Designing a binder against a CHAD domain: worked problems

The site on this target has a single positively charged residue, an arginine, among glutamines, nonpolar side chains and a few acids. A binder has to answer that mixture. The target is a CHAD domain-containing protein from Porticoccus, and the sequence shown may be one domain of it. The binder is a minibinder of 86 residues whose two long helices lie against the site.

Target sequence: MDNFVFQEGDLSAEFNRVVLQQTRLAREQLRSLTSKQLEGIHEARKCFKRLRACYRLLKSADKVTFRQGNQFFRDLSARLSVLRDTEVMSQTLLSLRADNHGLVDTTTFTFDQLERQLVLQQPETIAQAMIQSQLVSDQLGQFLRRYKQAEQPTLDADVLLKALVTSYAASRRSWQRARHSGDDDDCHHWRKCVKYYWYQLRLISLLCPPPKAQLNSLETLCDLLGDHHDLTVLKVQLARVASAEQSLQALIARRQRQLFQDADDLAESLFKRRTGHYAAWLTKRWHKIVS

Starting binder sequence: GKEEYKKQYIKFLEQYLESLKKQIKKLKELIKEMKKLIKEREKSDDEDDKEMIKRFRHRIVYLVFSIKLKEKIIEKVKKKIKRLKK

Folding the sequences together gives this model.
């Protein structure tokens, strides 16, 4: 049973069930950080993104609840992000090295220097991760207690459909902006819009299944944009090392262009409908399937 | 020359000492924070809190060892600087 999917029944009840379940899962993942890598942090941050996607469903009907929930989980994710960036950079660096065997010796030296720096910081990074995971876990426990004792949010079909249309429109607009500008910041914004839209479609995938090709293409798009963003993060760190390795910067730029081209190709099919047409299509599909 | 190289090497060693001292200070701050979290939970009967305390105590031992290793390195580097300045 997929716990991040609305089951048949009352939409408000399902919204609240999913929020509680994802919060409990995040807390469990953070408490399991005993002797291994920071994998639980990665899983908890995925839960926070899913929870933010849930709270974004409320935006048109209950802006205060949307803003409070979205900010709460954003802030918790941010407390964990600094510690995760080290792992992502190491993995990205290894991937670049593996794919580019013909690099010059100076590029190899830069990779070795960065890897050595990450290893030397590991005892501090692990201790900080353990501290922050415990503090975030405590806040999640407090959230769960308050949530059960307070008046819970409501969600109806009209609010849900409006949120999906809004997420589709944001994904389409941010795509067009990113393809026009070529900016890493615009591409990162596009990534966030697509991720929320994809999660929201997954939430309704039992009640109103999207075309299967659409979900698969959106997942691939999220992966491509994620890889693109990882390279942006690495590029920033390389600029700070002060040994300006032009061939490595060119390698990163080339790989980002290919990732963006692949993402753009998927977007042509995924976002071909104008927002008004998408809204009409989605509403008709919902009434046909959900009764 | 040889005298300029020696001066540059001493400067490098002095910068290395400062880096080690900063690292020790940071590790001590982390140990203090971890001990605070343990103290807040030491009377709890919750199994998850007991497991957290066990994990944190184990990590503190590792951090104390890391501090002691760095302190030994500092002493060796200080002696090397003294010898080079003679």
């Amino acid at each position: 049973m997929d716990n991040f999917v609305f089951q048949e029944g009352d939409l408000s009840a399902e919204f609240n069930r999913v929020v509680l379940q994802q919060t409990r899962l995040a807390r469990e993942q953070l408490r399991s950080l005993t002797s291994k890598q920071l994998e639980g942090i990665h899983e908890a941050r995925k839960c926070f993104k899913r929870l933010r996607a849930c709270y974004r469903l409320l935006k048109s009907a209950d802006k205060v609840t949307f803003r409070q929930g979205n900010q709460f989980f954003r802030d918790l994710s941010a407390r964990l992000s600094v510690l995760r960036d080290t792992e992502v950079m190491s993995q990205t660096l290894l991937s670049l090295r593996a794919d580019n065997h013909g690099l010059v010796d100076t590029t190899t030296f830069t990779f070795d220097q960065l890897e050595r720096q990450l290893v030397l910081q590991q005892p501090e990074t692990i201790a900080q991760a353990m501290i922050q995971s415990q503090l975030v876990s405590d806040q999640l426990g407090q959230f769960l207690r308050r949530y059960k004792q307070a008046e819970q949010p409501t969600l109806d079909a009209d609010v849900l459909l409006k949120a999906l249309v809004t997420s589709y429109a944001a994904s389409r607009r941010s795509w067009q902006r990113a393809r026009h500008s070529g900016d890493d910041d615009d591409c990162h914004h596009w990534r966030k819009c697509v991720k929320y839209y994809w999660y929201q479609l997954r939430l309704i995938s039992l009640l109103c299944p999207p075309p299967k090709a659409q979900l698969n293409s959106l997942e691939t798009l999220c992966d491509l944009l994620g890889d693109h963003h990882d390279l942006t993060v690495l590029k920033v760190q390389l600029a700070r090392v002060a040994s300006a390795e032009q061939s490595l910067q060119a390698l990163i730029a080339r790989r980002q262009r290919q990732l963006f081209q692949d993402a753009d190709d998927l977007a042509e099919s995924l976002f071909k409908r104008r927002t008004g047409h998408y809204a009409a299509w989605l509403t008709k599909r919902w009434h046909k399937i959900v009764s | 020359g040889k005298e300029e190289y020696k001066k540059q090497y001493i400067k490098f060693l002095e910068q290395y000492l400062e880096s080690l001292k900063k690292q020790i200070k940071k590790l001590k701050e982390l140990i203090k924070e971890m001990k605070k979290l343990i103290k807040e939970r030491e009377k709890s009967d919750d199994e998850d809190d007991k497991e957290m305390i066990k994990r944190f105590r184990h990590r503190i031992v590792y951090l104390v060892f890391s501090i002691k290793l760095k302190e030994k390195i500092i002493e060796k580097v200080k002696k090397k600087i003294k010898r080079l300045k003679k």

The arginine is the target's Arg31. In the starting design, the binder's Asp48 and Asp49, on helix 2, both form salt bridges with it. Helix 1 runs along the target's Glu124, Gln128 and Ile131, while helix 2 also reaches Pro123, Met130 and the loop at Leu33 and Thr34. All structures here are modelled, and every verdict on binding is likewise computed, from how a structure prediction model scored the interface; nothing was measured.

1. Problem: The first design carries three substitutions: Leu27 to Asn and Glu33 to Gln on helix 1, and Arg59 to Tyr on helix 2. Does the set help? Solution: It comes out ahead in the prediction and becomes the running best. Asn27 still packs against the target's Glu124 and adds a hydrogen bond to it. Gln33 stays against Ile131. Arg59 touches only Met130, whereas Tyr59 reaches Ser35, Pro123, Ile126, Ala127 and Met130, and its side chain hydrogen-bonds to the backbone of Pro123. Tyrosine's broad aromatic ring plausibly suits this largely nonpolar patch, but the three changes share the credit.

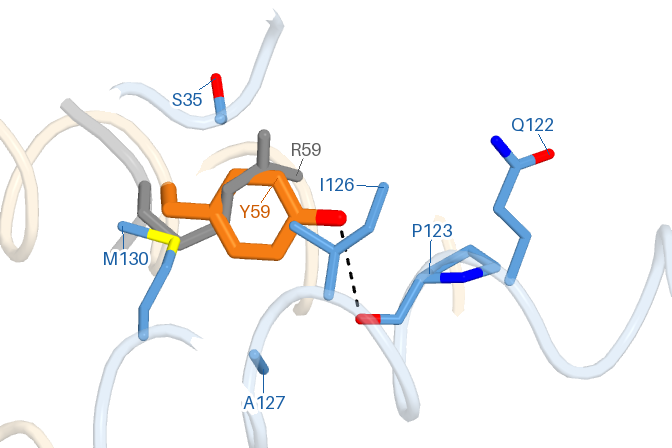
Arg59 to Tyr, with the old side chain in gray, the new one in orange and target residues Ser35, Gln122, Pro123, Ile126, Ala127 and Met130 in blue. Dashes in these pictures mark polar contacts in a single prediction; the text counts only contacts that most of the models share.

2. Problem: The next design changes three helix 1 positions: Phe12 to Ile, Gln23 to Glu and Leu37 to Ile. Can they be swapped together? Solution: This design ranks far lower, so the running best stands. Ile37 keeps its packing on the target's Ile131. Phe12 loses a slight touch on Gln113, and Glu23 loses the packing that Gln23 makes on Leu120. A new salt bridge from the binder's Asp46 to Arg31 does not rescue the prediction. The lost contacts may contribute, but nothing here separates the three substitutions.

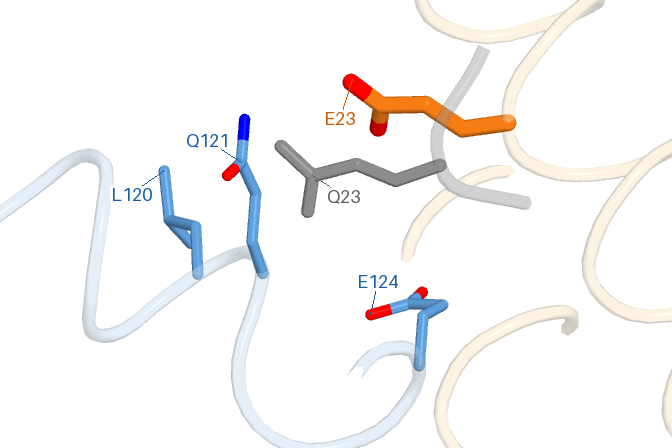
Gln23 to Glu, shown with target residues Leu120, Gln121 and Glu124.

3. Problem: Arg41, near the end of helix 1, is replaced alone: Arg41 to Lys. Does the choice of basic residue matter? Solution: The prediction is essentially unchanged, and Arg41 is kept. Arginine forms a salt bridge with the target's Asp138, and lysine forms one too. The shared positive charge probably explains the tie. Asp46 also gains a salt bridge with Arg31, without a visible benefit.

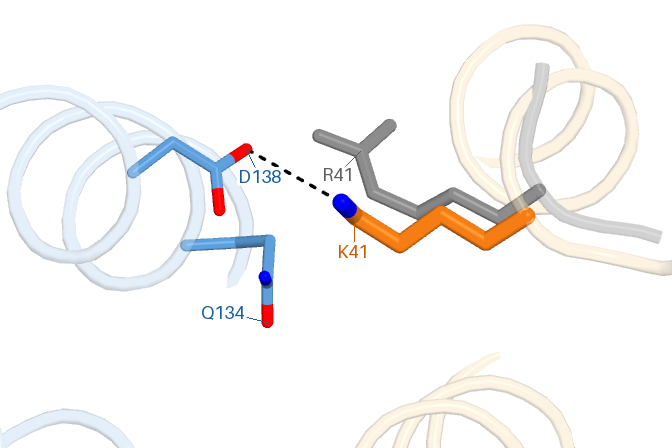
Arg41 to Lys, beside target residues Gln134 and Asp138.

4. Problem: The same position now takes a nonpolar side chain: Arg41 to Val. What follows? Solution: This substitution is predicted to weaken binding, and the running best is retained. Val41 has no steady contact with the target, so the salt bridge to Asp138 is gone. Asp46 and Asp49 both gain salt bridges with Arg31, yet the design still falls behind. An uncharged valine cannot replace the attraction to Asp138, which is the likely reason.

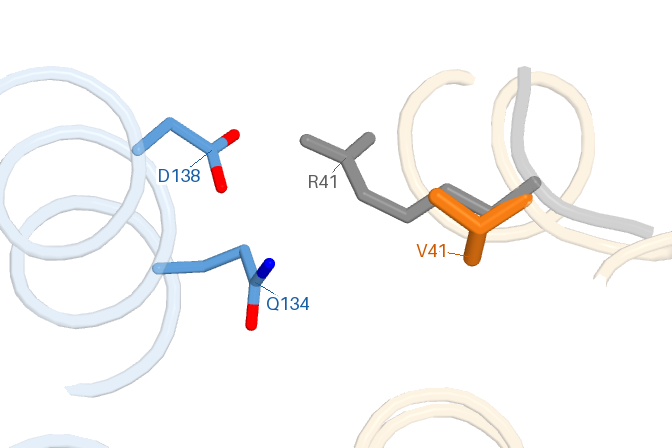
Arg41 to Val, beside target residues Gln134 and Asp138.

5. Problem: In the middle of helix 1, a large nonpolar residue is cut back: Leu30 to Ala. How much does its bulk count? Solution: Very little, by this prediction: the two designs rank about level, and Leu30 stays. Leucine packs on the target's Glu124, Ala127, Gln128 and Ile131; alanine only grazes the last three. Meanwhile Gln23 now packs on Glu124 and Gln33 hydrogen-bonds to Gln128, although Asn27 loses its packing on Glu124. The new polar contacts may offset the smaller side chain.

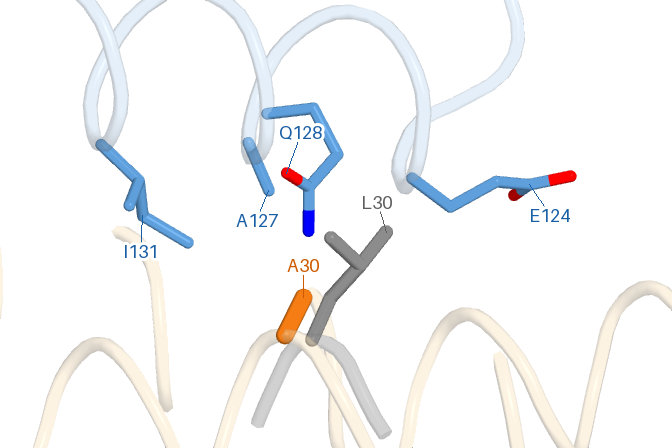
Leu30 to Ala, with target residues Glu124, Ala127, Gln128 and Ile131.

6. Problem: Three substitutions arrive together: Leu20 to Ala and Gln23 to Asn on helix 1, and Tyr59 to Trp on helix 2. Is the larger aromatic ring, in this company, an improvement? Solution: The design ranks far behind and is not carried forward. In the running best, Leu20 has no steady target contact, Gln23 packs on Leu120, and Tyr59 covers the patch around Pro123 and Met130. The model does not place the new version reliably, so its contacts cannot be read. The cause stays open, and tryptophan cannot be blamed on its own.

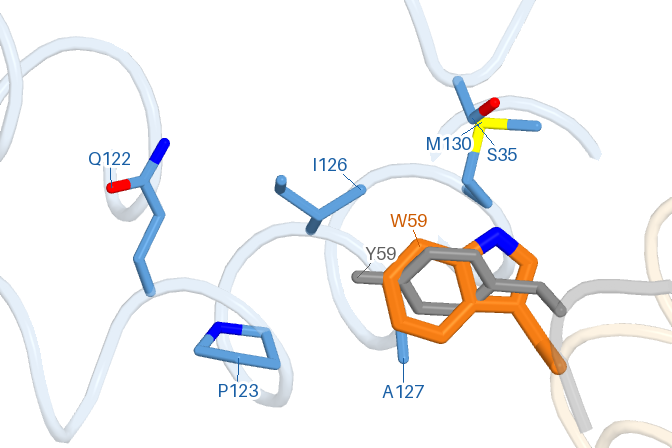
Tyr59 to Trp, with target residues Ser35, Gln122, Pro123, Ile126, Ala127 and Met130.

7. Problem: Toward the start of helix 1, one aromatic residue replaces another: Tyr16 to His. Does so marginal a position matter? Solution: It does here: the design is predicted to strengthen binding and becomes the running best. Both tyrosine and histidine only brush the target's Leu120. The one reported gain is elsewhere, where Lys70 on helix 2 now packs on Leu120. That may help, but the contacts do not fully explain the improvement.

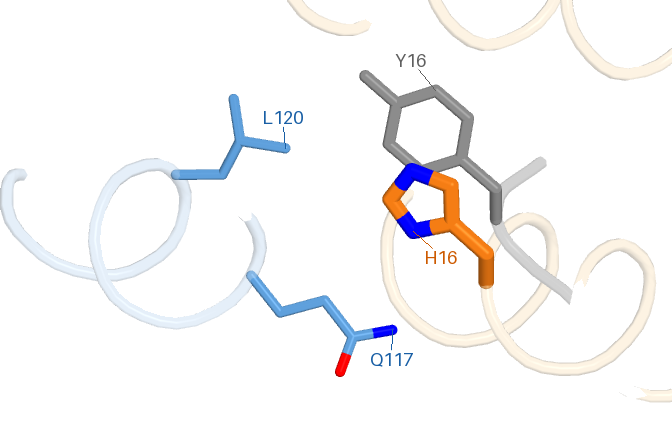
Tyr16 to His, near target residues Gln117 and Leu120.

8. Problem: Farther along helix 1, a nonpolar side chain gives way to a charged one: Met34 to Arg. Will the site accept it? Solution: The prediction drops sharply, and Met34 is kept. Methionine packs on the target's Ile131. With arginine, the model no longer settles on a dependable arrangement, so no new contacts can be trusted. A long, charged side chain is probably a poor match for a nonpolar neighbour.

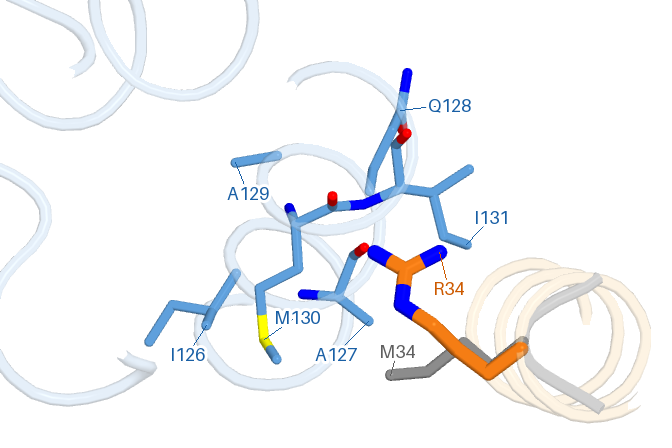
Met34 to Arg, with the variant laid onto the earlier design's pose and target residues Ile126, Ala127, Gln128, Ala129, Met130 and Ile131 shown.

9. Problem: Arg41 to Lys returns, now in a running best that contains His16. Does the new background change the answer? Solution: No: the two again rank about equally, and Arg41 remains. Each forms a salt bridge with the target's Asp138, which again suggests that a positive charge matters more than which basic residue carries it.

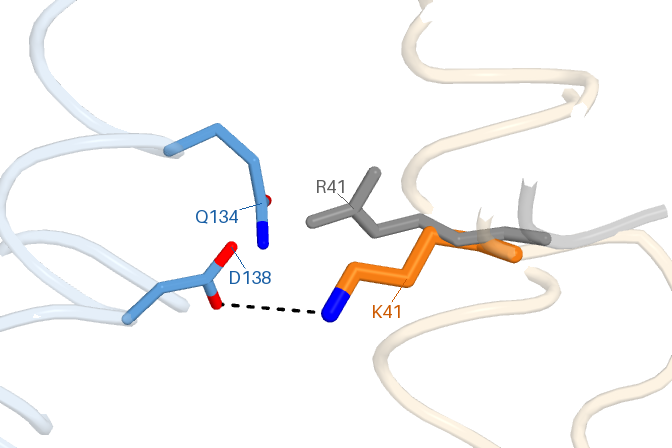
Arg41 to Lys in the later background, beside target residues Gln134 and Asp138.

10. Problem: Near the start of helix 2, an acid is replaced: Asp48 to His. Must this residue be negative? Solution: Apparently not, since the prediction barely moves; Asp48 stays for now. Aspartate packs on the target's Arg31 and forms a salt bridge with it. Histidine instead hydrogen-bonds to the backbone of Arg31 and to Gln134, and packs on Arg31 and Leu33. These polar contacts may compensate for the lost salt bridge.

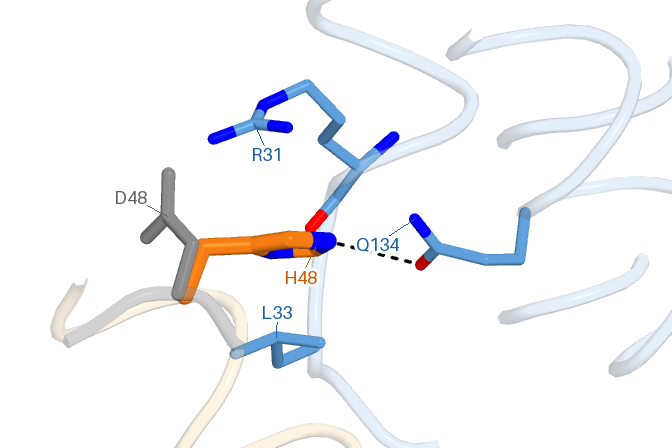
Asp48 to His, with target residues Arg31, Leu33 and Gln134.

11. Problem: One design combines Lys26 to His on helix 1 with Phe56 to Tyr and Ser66 to Glu on helix 2. Do these more polar or differently charged side chains fit? Solution: As a set, they rank far lower, and none is retained. His26 packs on the target's Glu124, and Glu66 still packs on Pro123. Tyr56 keeps Met130 and hydrogen-bonds to its backbone, but loses Ile131. Elsewhere, Lys70 loses its packing and hydrogen bond at Leu120. Those losses may matter, though the responsible substitution is not isolated.

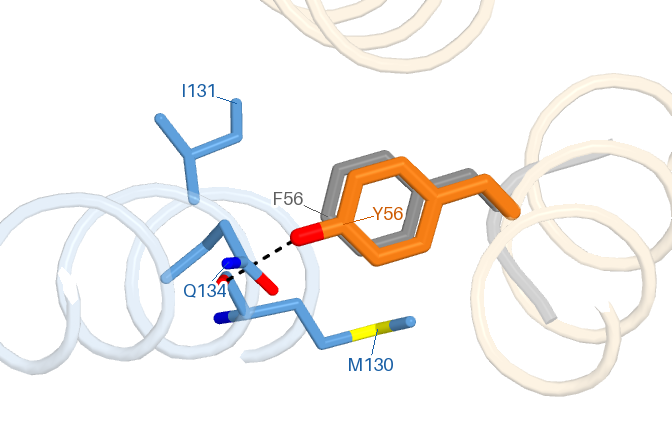
Phe56 to Tyr, with target residues Met130, Ile131 and Gln134.

12. Problem: Near the start of helix 1, a neutral side chain becomes positive: Gln15 to Lys. Does the charge register? Solution: The design is predicted to bind about as well as the running best, which is unchanged. Gln15 merely grazes the target's Val241, and Lys15 has no steady contact. With so little to lose, a flat result is unsurprising.

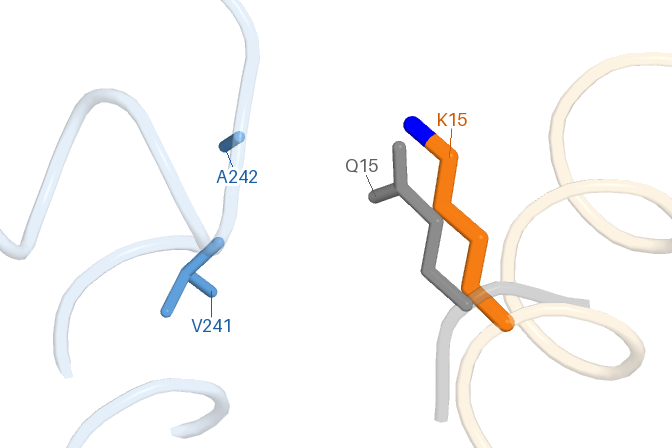
Gln15 to Lys, near target residues Val241 and Ala242.

13. Problem: The same position receives a ring: Gln15 to His. Is that any different? Solution: Again there is no meaningful shift, and Gln15 stays. The slight touch on Val241 disappears, as does Gln23's packing on the target's Gln121. Position 15 seems to lie at the margin of the interface.

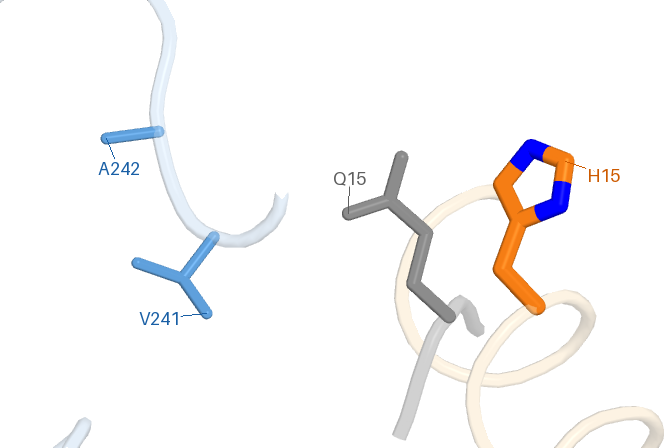
Gln15 to His, near target residues Val241 and Ala242.

14. Problem: Late in helix 2, a charge is reversed: Lys70 to Glu. What does the target make of it? Solution: The predicted binding is far weaker, and Lys70 is kept. Lysine packs on the target's Leu120, hydrogen-bonds to its backbone and forms a salt bridge with Glu124. Glu70 has no steady contact, and Asn27 loses its contacts with Glu124 as well. Lys26 packs there instead, without making up the difference. Two negative charges repel, which probably makes glutamate unsuitable near Glu124.

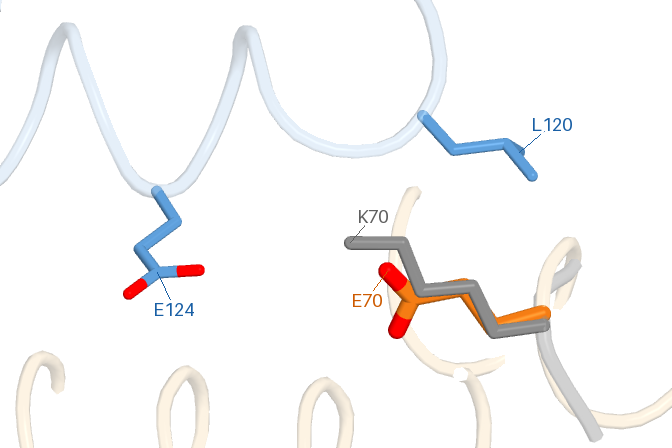
Lys70 to Glu, with target residues Leu120 and Glu124.

15. Problem: Another design joins Phe12 to Asn on helix 1 with Asp48 to Glu and Arg55 to Val on helix 2. Can it hold the site? Solution: It ranks far behind, leaving the running best in place. Glu48 preserves the packing and salt bridge with the target's Arg31. Asn12, however, loses Phe12's packing on Gln113, and Val55 gives up Arg55's packing on Thr34 and hydrogen bond to the backbone of Leu33. These losses are plausible causes, but they cannot be weighed separately.

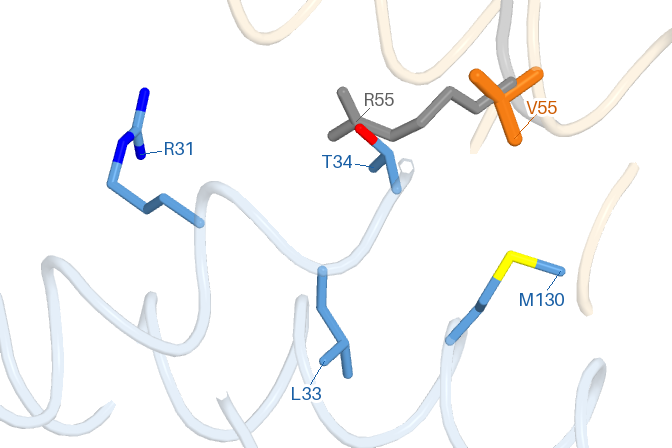
Arg55 to Val, with target residues Arg31, Leu33, Thr34 and Met130.

16. Problem: Three substitutions are combined: Ser19 to Asp on helix 1, with Asp48 to His and Arg55 to Asn on helix 2. How does this set compare? Solution: It comes out ahead in the prediction and becomes the running best. Asp19 only brushes the target's Gln117, much as Ser19 brushes Gln121. His48 packs on Arg31 and hydrogen-bonds to it. Asn55 keeps the packing on Thr34 but loses the hydrogen bond to Leu33's backbone, while Met34 adds packing on Met130. Asn55's small polar side chain may suit Thr34, but the gain belongs to the set.

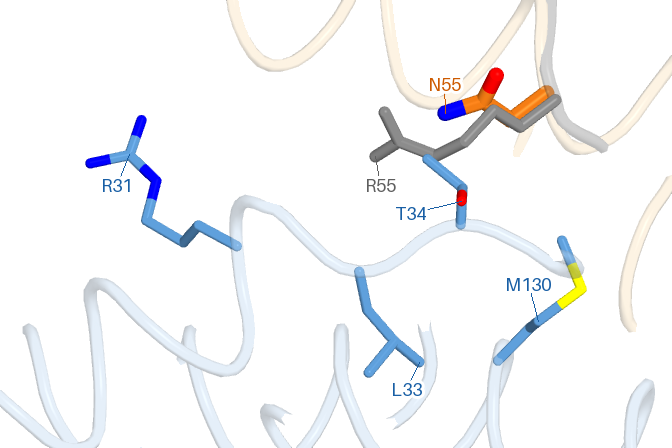
Arg55 to Asn, with target residues Arg31, Leu33, Thr34 and Met130.

This last design is the overall best, predicted to bind far better than the starting one. It carries Asn27, Gln33, Tyr59, His16, Asp19, His48 and Asn55.

Final binder sequence: GKEEYKKQYIKFLEQHLEDLKKQIKKNKELIKQMKKLIKEREKSDDEHDKEMIKNFRHYIVYLVFSIKLKEKIIEKVKKKIKRLKK

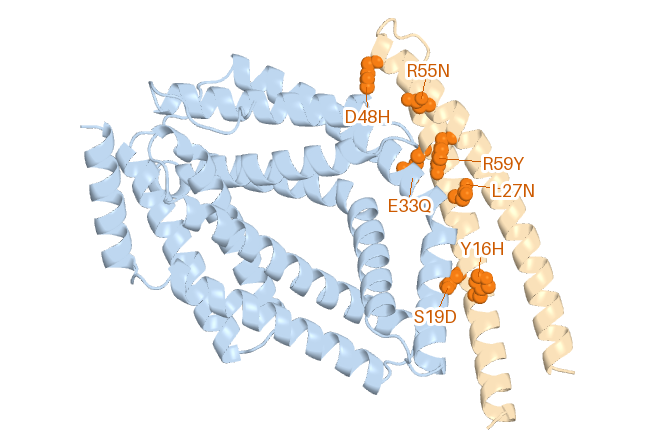
The whole final complex, with the target in pale blue, the binder in pale orange and the side chains that differ from the start as orange spheres.

What this target wants from a binder

The predictions favor a nonpolar strip edged with well-placed charges. On helix 1, keep methionine at 34, facing the target's Met130 and Ile131, and avoid arginine there. Keep a positive charge at 41 for Asp138: arginine and lysine serve equally, while valine falls behind. Leucine at 30 packs well, but alanine is tolerated.

On helix 2, lysine at 70 is strongly favored over glutamate, because it meets both Leu120 and Glu124. Tyrosine at 59 covers the patch around Pro123 and Met130, and phenylalanine at 56 packs beside it; both are sensible to keep, although their alternatives were judged only in combinations. Opposite Arg31, position 48 accepts aspartate or histidine. At 55, asparagine belongs to a favored set and valine to a disfavored one, so that preference is tentative.

Position 15 is nearly indifferent, whereas histidine at 16 is favored for reasons the contacts leave unclear. Changes at 12 and 23 appear only in sets that rank far lower, so caution is wise there, without a firm rule.